Designing a nanobody against an HNH endonuclease motif protein

The target is an HNH endonuclease signature motif containing protein from Actinomycetes.

Target sequence: MEFAPPQGHGRALVRVRRGQRQFREHLLAEQGQVCAFSGPAPERVLEAGHLYSYAQLGTHLRHGGLMLRRDIHRLFDDGMLSVSPSRLSVDVAPELARYPQYGRLHGQELHLRLRSEQVDWLAQHWQEHRATPM

Starting nanobody, numbered sequentially along the chain rather than by an antibody scheme: QVQLVETGGGLVQAGGSLRLSCAASGNISSIRIMGWFRQAPGKQRELVAAISRGGDTNYADSVKGRFTISRDNTKGSVYLQMNSLKPEDTAVYYCAAFTPLRGGRLQAYWGRGTQVTVSS

Here is the predicted structure of the unmutated complex.
Amino acid sequence: MEFAPPQGHGRALVRVRRGQRQFREHLLAEQGQVCAFSGPAPERVLEAGHLYSYAQLGTHLRHGGLMLRRDIHRLFDDGMLSVSPSRLSVDVAPELARYPQYGRLHGQELHLRLRSEQVDWLAQHWQEHRATPM
Amino acid sequence: QVQLVETGGGLVQAGGSLRLSCAASGNISSIRIMGWFRQAPGKQRELVAAISRGGDTNYADSVKGRFTISRDNTKGSVYLQMNSLKPEDTAVYYCAAFTPLRGGRLQAYWGRGTQVTVSS
Repeated sequence: MEFAPPQGHGRALVRVRRGQRQFREHLLAEQGQVCAFSGPAPERVLEAGHLYSYAQLGTHLRHGGLMLRRDIHRLFDDGMLSVSPSRLSVDVAPELARYPQYGRLHGQELHLRLRSEQVDWLAQHWQEHRATPM
Repeated sequence: QVQLVETGGGLVQAGGSLRLSCAASGNISSIRIMGWFRQAPGKQRELVAAISRGGDTNYADSVKGRFTISRDNTKGSVYLQMNSLKPEDTAVYYCAAFTPLRGGRLQAYWGRGTQVTVSS
């Protein structure tokens, strides 16, 4: 018999915010003030982007995320930016590539050495956003 | 498609130790994250510890320094070493395994639970 996953409200929100600060601090220490896709950036525009839903798990894991510039983070979540599993390089969606500031990222190496766990999560993201339905 | 079986629960005096074990069967190669959750009577189920396939861990604040999670990916097993047990650790402990779904979501699988009772 399966039980429902844990659910949290008010108290879970407080723990999530404290855990998010620790998660951000760990990513900054390990990856630097560098967006994984676009490179060095001021800390105030960088976010800790999760590769999986931490809300369902209730915790953060060290290699479950990437440091991302805020606009890059949104574009990654929307699938406009992704990582090619065969080349481990940035893939820019065609409709985004028309904007030079994003189009120039296409094909570039990421600004960190990916761990196998991160590669696995990024391959999942690729499958979802680049396995094209026609 | 993942089944989980916990062992190792029981009654122990405060200050004592227990080691919980959980064996996964079925599609164990798909499991990305394993963990232990607990639920005391009248309380919500809470995370105790989680461990990724690569060995990353995180612990609830209440158990840091006392509990250690470990994992054997080949056997599909996860363990919880519980030291310096306190009466407030009394709960049913559940093993959990998480496999990926679309959008970064996770499919959770749960064991039946094992009772841990810590007497004062």

All structures and binding effects described here are inferred by computation, and none has been measured.

Problem: How does the starting design, our first parent, respond to Gly54Asn in CDR2 and Leu106Arg in CDR3?

Solution: The pair is expected to hurt greatly. In the parent, the Gly54 backbone hydrogen bonds to target Glu117, and Leu106 rests against target Tyr52 and Trp121. A charged arginine may suit that aromatic surface poorly, but the variant cannot be placed reliably, so its contacts are unknown.

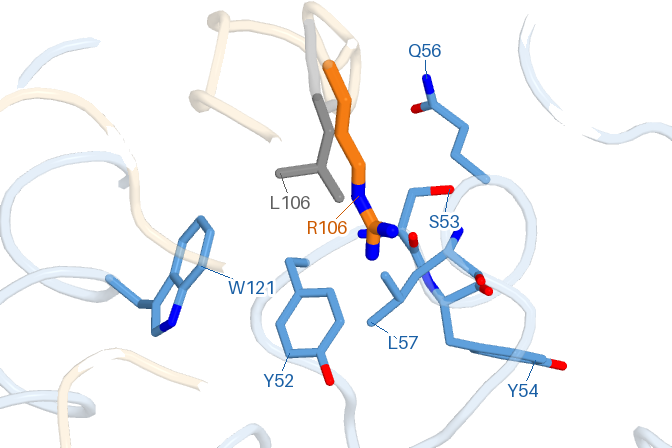
Leu106Arg overlaid on the parent's pose near target Tyr52, Gln56 and Trp121, with the old side chain gray, the new one orange and target residues blue. Only one of the repeated predictions is pictured each time, with dashes for its possible hydrogen bonds; some don't hold up in repeat predictions, and the text doesn't count them.

Problem: What if Leu106Arg comes with Arg32Trp in CDR1, Thr57Ile in CDR2 and Phe98Ile in CDR3?

Solution: This is also computed to be strongly unfavorable, and no dependable pose emerges. The parent's Thr57 only grazes the target, but Arg32 lies against target Asp120 and Trp121, and Phe98 against target Leu57. Leu106Arg is a suspect in both setbacks, though neither isolates it.

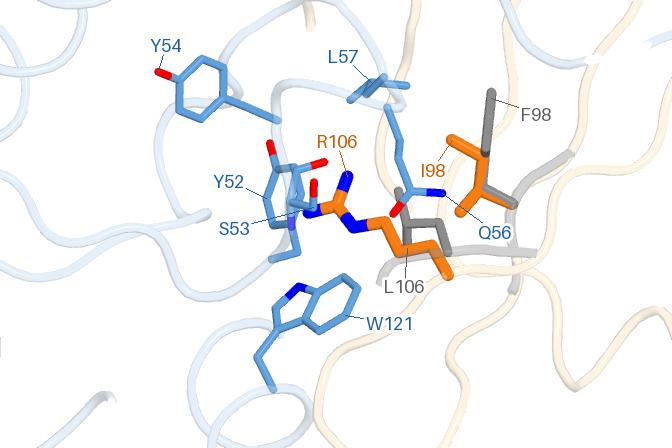
Leu106Arg and Phe98Ile overlaid on the parent's pose near target Tyr52, Leu57 and Trp121.

Problem: What follows from Arg32Leu with Gly103Asn in CDR3?

Solution: These substitutions are expected to hurt, and the pose becomes uncertain. Besides altering the side chain beside target Trp121, they replace a glycine whose backbone hydrogen bonds to target Glu128. That bond may depend on glycine's flexibility.

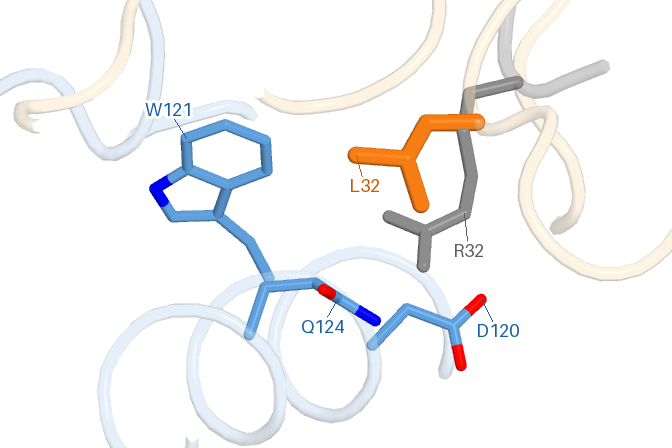
Arg32Leu beside target Asp120, Trp121 and Gln124.

Problem: How do Ser52Thr, Arg53Pro and Asp56Glu in CDR2 fare alongside Pro100His in CDR3?

Solution: The set is computed to be very unfavorable, with no trustworthy placement. In the parent, Ser52 hydrogen bonds to target Glu117, Arg53 forms a salt bridge with target Asp120, Asp56 bonds to target His63, and Pro100 touches target Gln124. Proline cannot supply that salt bridge, which is one of several possible causes.

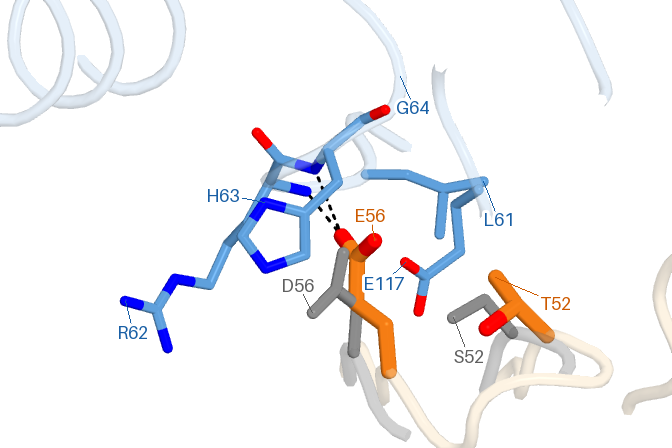
Asp56Glu and Ser52Thr near target Leu61, His63 and Glu117.

Problem: What happens with Arg32Phe in CDR1 and Gly104Arg in CDR3?

Solution: This pair is expected to help. Phe32 retains the contacts with target Asp120 and Trp121. Arg104 keeps glycine's backbone hydrogen bond to target Ser53 and reaches further across the target, lying along Leu51 and Tyr52, bonding to the His50 backbone and forming a salt bridge with Asp77. Those additions are the likeliest explanation, although neither substitution is tested alone. Both carry forward into the new parent.

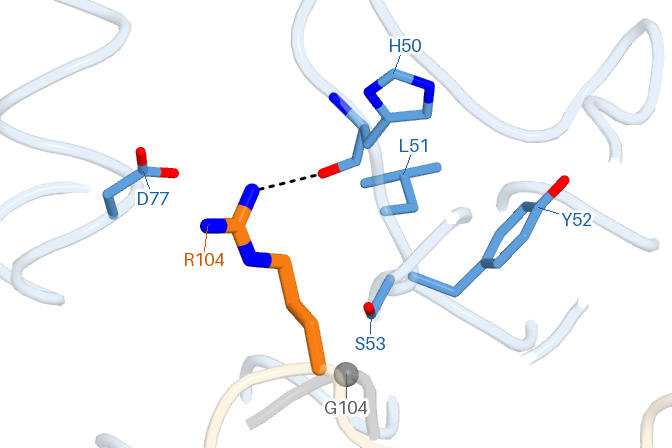
Gly104Arg with target His50, Leu51, Tyr52, Ser53 and Asp77.

Problem: From this parent, what is the effect of Arg53Tyr and Arg104Ile?

Solution: They are expected to hurt badly. The variant has no reliable pose, and neither neutral side chain could replace the arginines' salt bridges to target Asp120 and Asp77. Charge pairing probably matters at one or both sites.

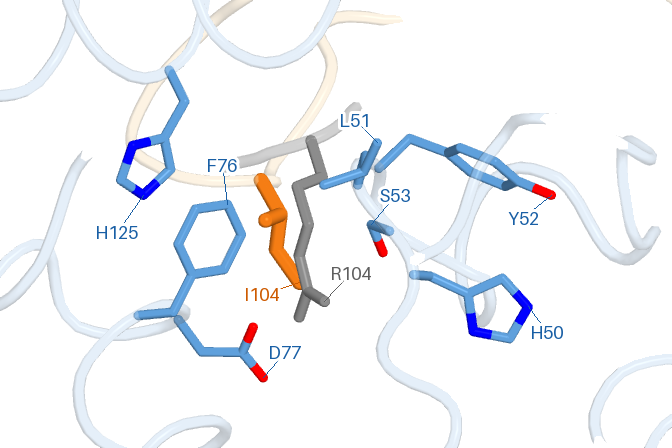
Arg104Ile near target His50, Tyr52 and Asp77.

Problem: Does Ile33Thr in CDR1, paired with Pro100Ile, help or hurt?

Solution: The computed effect is strongly unfavorable, leaving the pose unresolved. The parent's Ile33 sits against target Leu57, Leu61 and Trp121, a hydrophobic patch that the smaller, polar threonine may cover poorly. Removing Pro100 could also loosen CDR3.

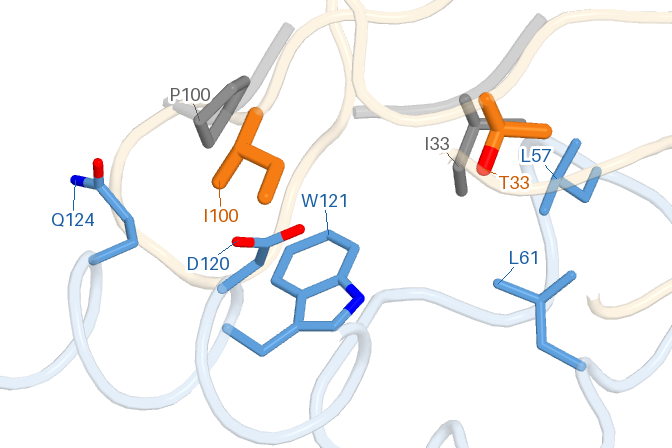
Pro100Ile and Ile33Thr near target Leu57, Leu61, Trp121 and Gln124.

Problem: What about Ile33Tyr with Asn58Gly in CDR2?

Solution: This variant is computed to be favorable and becomes the parent. Tyr33 covers the same hydrophobic patch, extends to target Tyr52, and hydrogen bonds to target Glu117 and Trp121. Gly58 gives up asparagine's bonds to target Thr59 and His60, while new contacts appear elsewhere, including binder Ala50 against target Leu57. Either the larger ring or the room left by glycine could account for the gain.

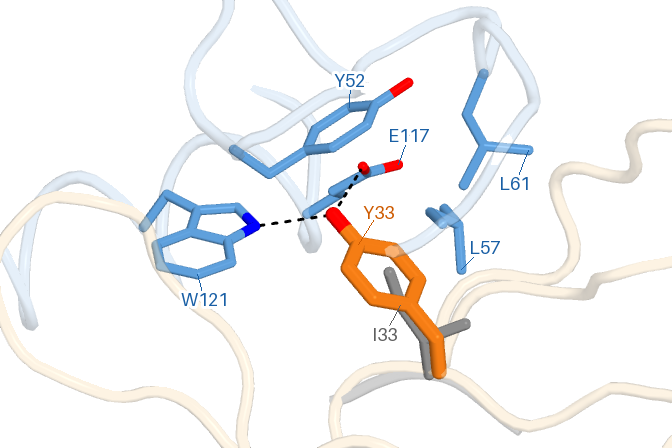
Ile33Tyr among target Tyr52, Leu57, Leu61, Glu117 and Trp121.

Problem: How does the design respond to Phe32Ile and Phe98Gly?

Solution: Together they are expected to hurt severely, and no convincing pose remains. The parent's Phe32 spans target Asp120, Trp121 and Gln124, while Phe98 covers target Leu57. Removing both rings plausibly leaves gaps against two target helices.

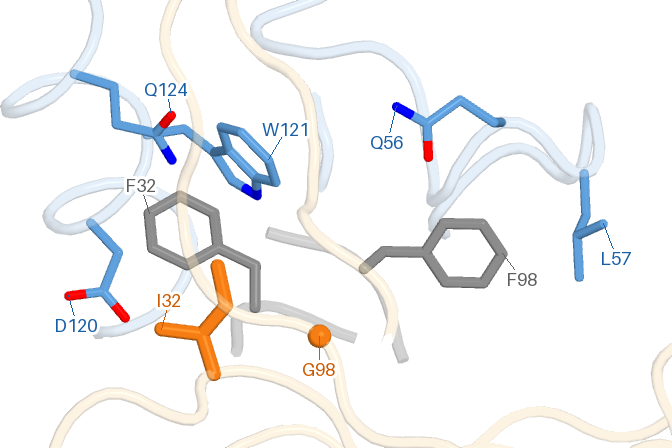
Phe32Ile and Phe98Gly near target Leu57, Asp120, Trp121 and Gln124.

Problem: What do Phe98Trp and Leu106Asp do within CDR3?

Solution: They are computed to be highly unfavorable. The parent's Leu106 lies against target Gln56 and Trp121, where burying aspartate's charge could be costly. Tryptophan might also crowd target Leu57, but there is no dependable pose in which to check either idea.

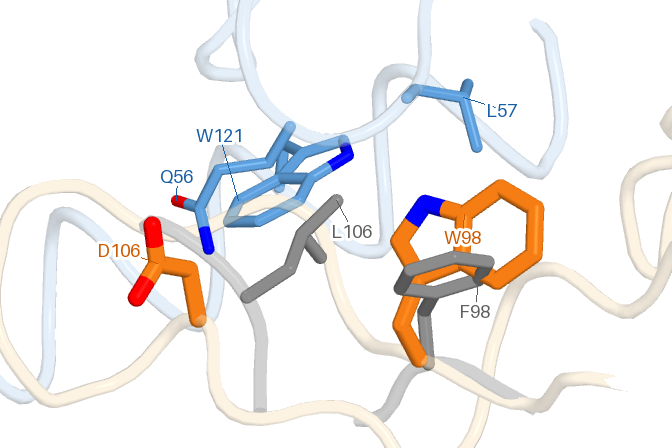
Leu106Asp and Phe98Trp overlaid on the parent's pose near target Gln56, Leu57 and Trp121.

Problem: What comes of the reversion Tyr33Ile, combined with Thr99Ser, Arg105Leu and Ala108Glu in CDR3?

Solution: The combination is expected to help, and all four substitutions pass to the new parent. Glu108 hydrogen bonds to target Gln56, where alanine had no lasting contact. Ile33 loses tyrosine's hydrogen bonds, but binder Ser52 now bonds to target Glu117 and binder Leu106 meets target Tyr52. Position 99 makes no steady contact and position 105 only brushes the target, before and after. Credit cannot be divided, but Tyr33 is evidently dispensable in this setting.

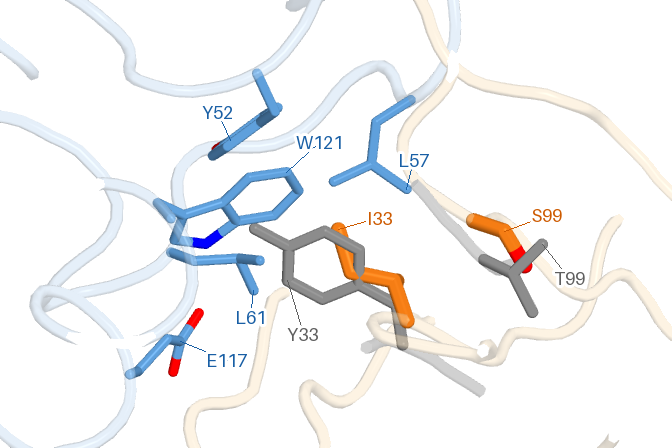
Tyr33Ile and Thr99Ser with target Leu57, Leu61, Glu117 and Trp121.

Problem: How does a variant with Phe32His, Pro100Thr, Leu106Phe and Glu108Gln compare?

Solution: It is computed to be very unfavorable. Phe106 loses leucine's contacts with target Tyr52, Gln56 and Trp121, Gln108 no longer bonds to target Gln56, and Thr100 scarcely reaches target Gln124. His32 gains a hydrogen bond to target Asp120, apparently too little to offset the losses along CDR3.

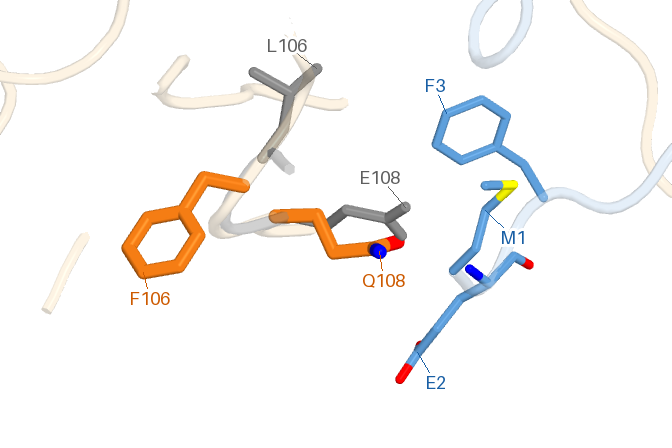
Leu106Phe and Glu108Gln near target Met1, Glu2 and Phe3, with the parent overlaid on the variant's pose.

Problem: What is the result of Asp56Phe with Leu105His?

Solution: The pair is expected to hurt. Phe56 lies against target Arg62, His63 and Glu117 but lacks aspartate's hydrogen bonds to the side chain and backbone of target His63. His105 stays as peripheral as leucine. The lost bonds thus seem to outweigh any relief from removing a negative charge near target Glu117.

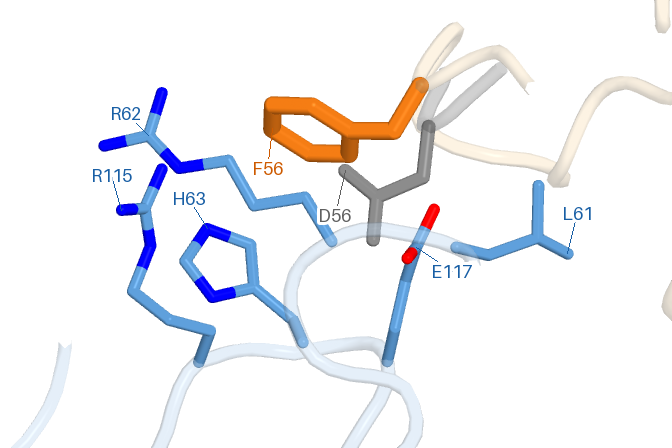
Asp56Phe beside target Arg62, His63 and Glu117.

Problem: And what of Asp56Lys with Arg104Trp?

Solution: These are expected to hurt considerably, and the binder cannot be positioned with confidence. Lysine might complement target Glu117, but it cannot accept hydrogen bonds from target His63 as aspartate can. Tryptophan, meanwhile, offers no charge to target Asp77.

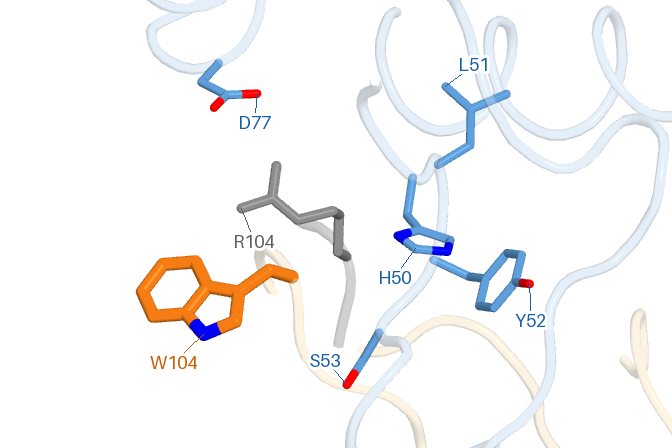
Arg104Trp overlaid on the parent's pose near target His50, Tyr52 and Asp77.

Problem: Where do Ile33Val and Arg53Asp take the design?

Solution: The computed outcome is strongly unfavorable. Asp53 puts a negative charge beside target Asp120, turning a salt bridge into a likely repulsion. The shorter Val33 still touches target Leu57 and Trp121 but loses target Leu61, which may add to the cost.

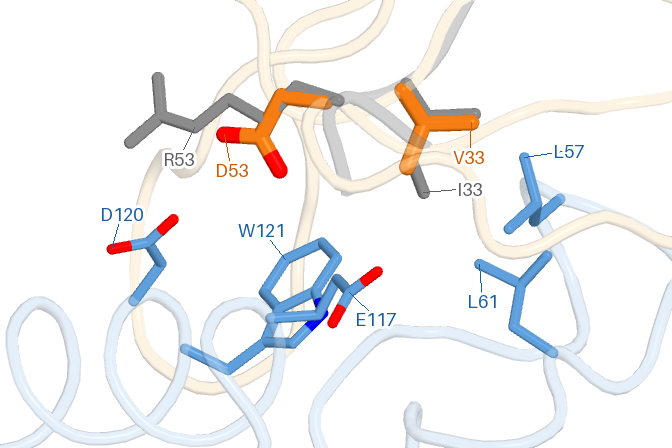
Ile33Val and Arg53Asp with target Leu57, Leu61, Asp120 and Trp121.

Problem: What happens when the reversion Gly58Asn accompanies Arg102Lys in CDR3?

Solution: This is expected to hurt. Asn58 regains hydrogen bonds to target Thr59 and the His60 backbone, and Lys102 meets target Glu128 more fully than arginine does. However, binder Ala50 leaves target Leu57, and binder Ser52 loses its bond to target Glu117. Since the Ala50 contact first appeared alongside Gly58, glycine may let CDR2 settle more snugly.

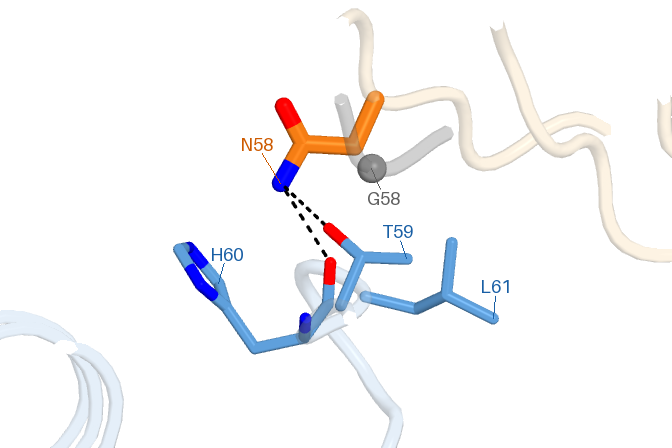
Gly58Asn beside target Thr59, His60 and Leu61.

Problem: How does CDR3 fare with Pro100Arg and Arg104Ser?

Solution: The exchange is computed to be highly unfavorable. The pose shifts, with Arg100 forming a salt bridge to target Glu128 and Ser104 bonding to target Gln56 and Glu128. Pro100's contact with target Gln124 is gone, as is Arg104's hold on target His50 through Ser53 and Asp77. The new salt bridge appears to be a poor replacement for that network.

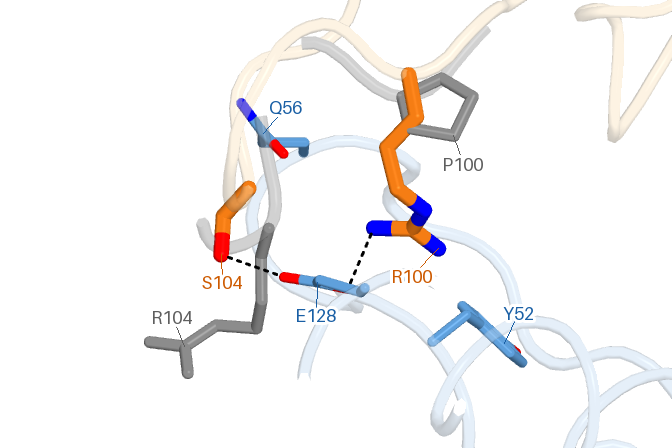
Arg104Ser and Pro100Arg near target Tyr52, Gln56 and Glu128, with the parent overlaid on the variant's pose.

The best design overall carries Arg32Phe, Asn58Gly, Thr99Ser, Gly104Arg, Arg105Leu and Ala108Glu, with position 33 back at isoleucine. It is computed to be far more favorable than the start, and its interface is predicted with confidence.

Final sequence: QVQLVETGGGLVQAGGSLRLSCAASGNISSIFIMGWFRQAPGKQRELVAAISRGGDTGYADSVKGRFTISRDNTKGSVYLQMNSLKPEDTAVYYCAAFSPLRGRLLQEYWGRGTQVTVSS

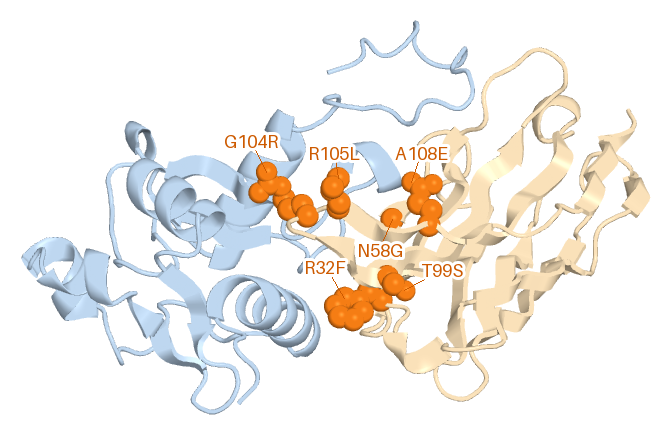
The whole final complex, with the target pale blue, the binder pale orange and side chains that differ from the start as orange spheres.

Against this target, the predictions favor a hydrophobic center: binder Phe32, Ile33, Phe98 and Leu106 together cover target Tyr52, Leu57, Leu61 and Trp121, with binder Pro100 against target Gln124. Around it they favor matched polar partners, namely arginines at binder positions 53 and 104 for target Asp120 and Asp77, Asp56 for target His63, Ser52 for target Glu117, and Glu108 for target Gln56. Glycine appears to suit binder positions 58 and 103.

Because every variant combines substitutions, each preference is an inference. With that caution, the predictions favor keeping charge away from binder position 106, preserving the rings at 32 and 98, and retaining both arginine salt bridges and the hydrogen bonds of Asp56. They also argue against placing an acid beside target Asp120, or adding polar contacts at the expense of packing already in place.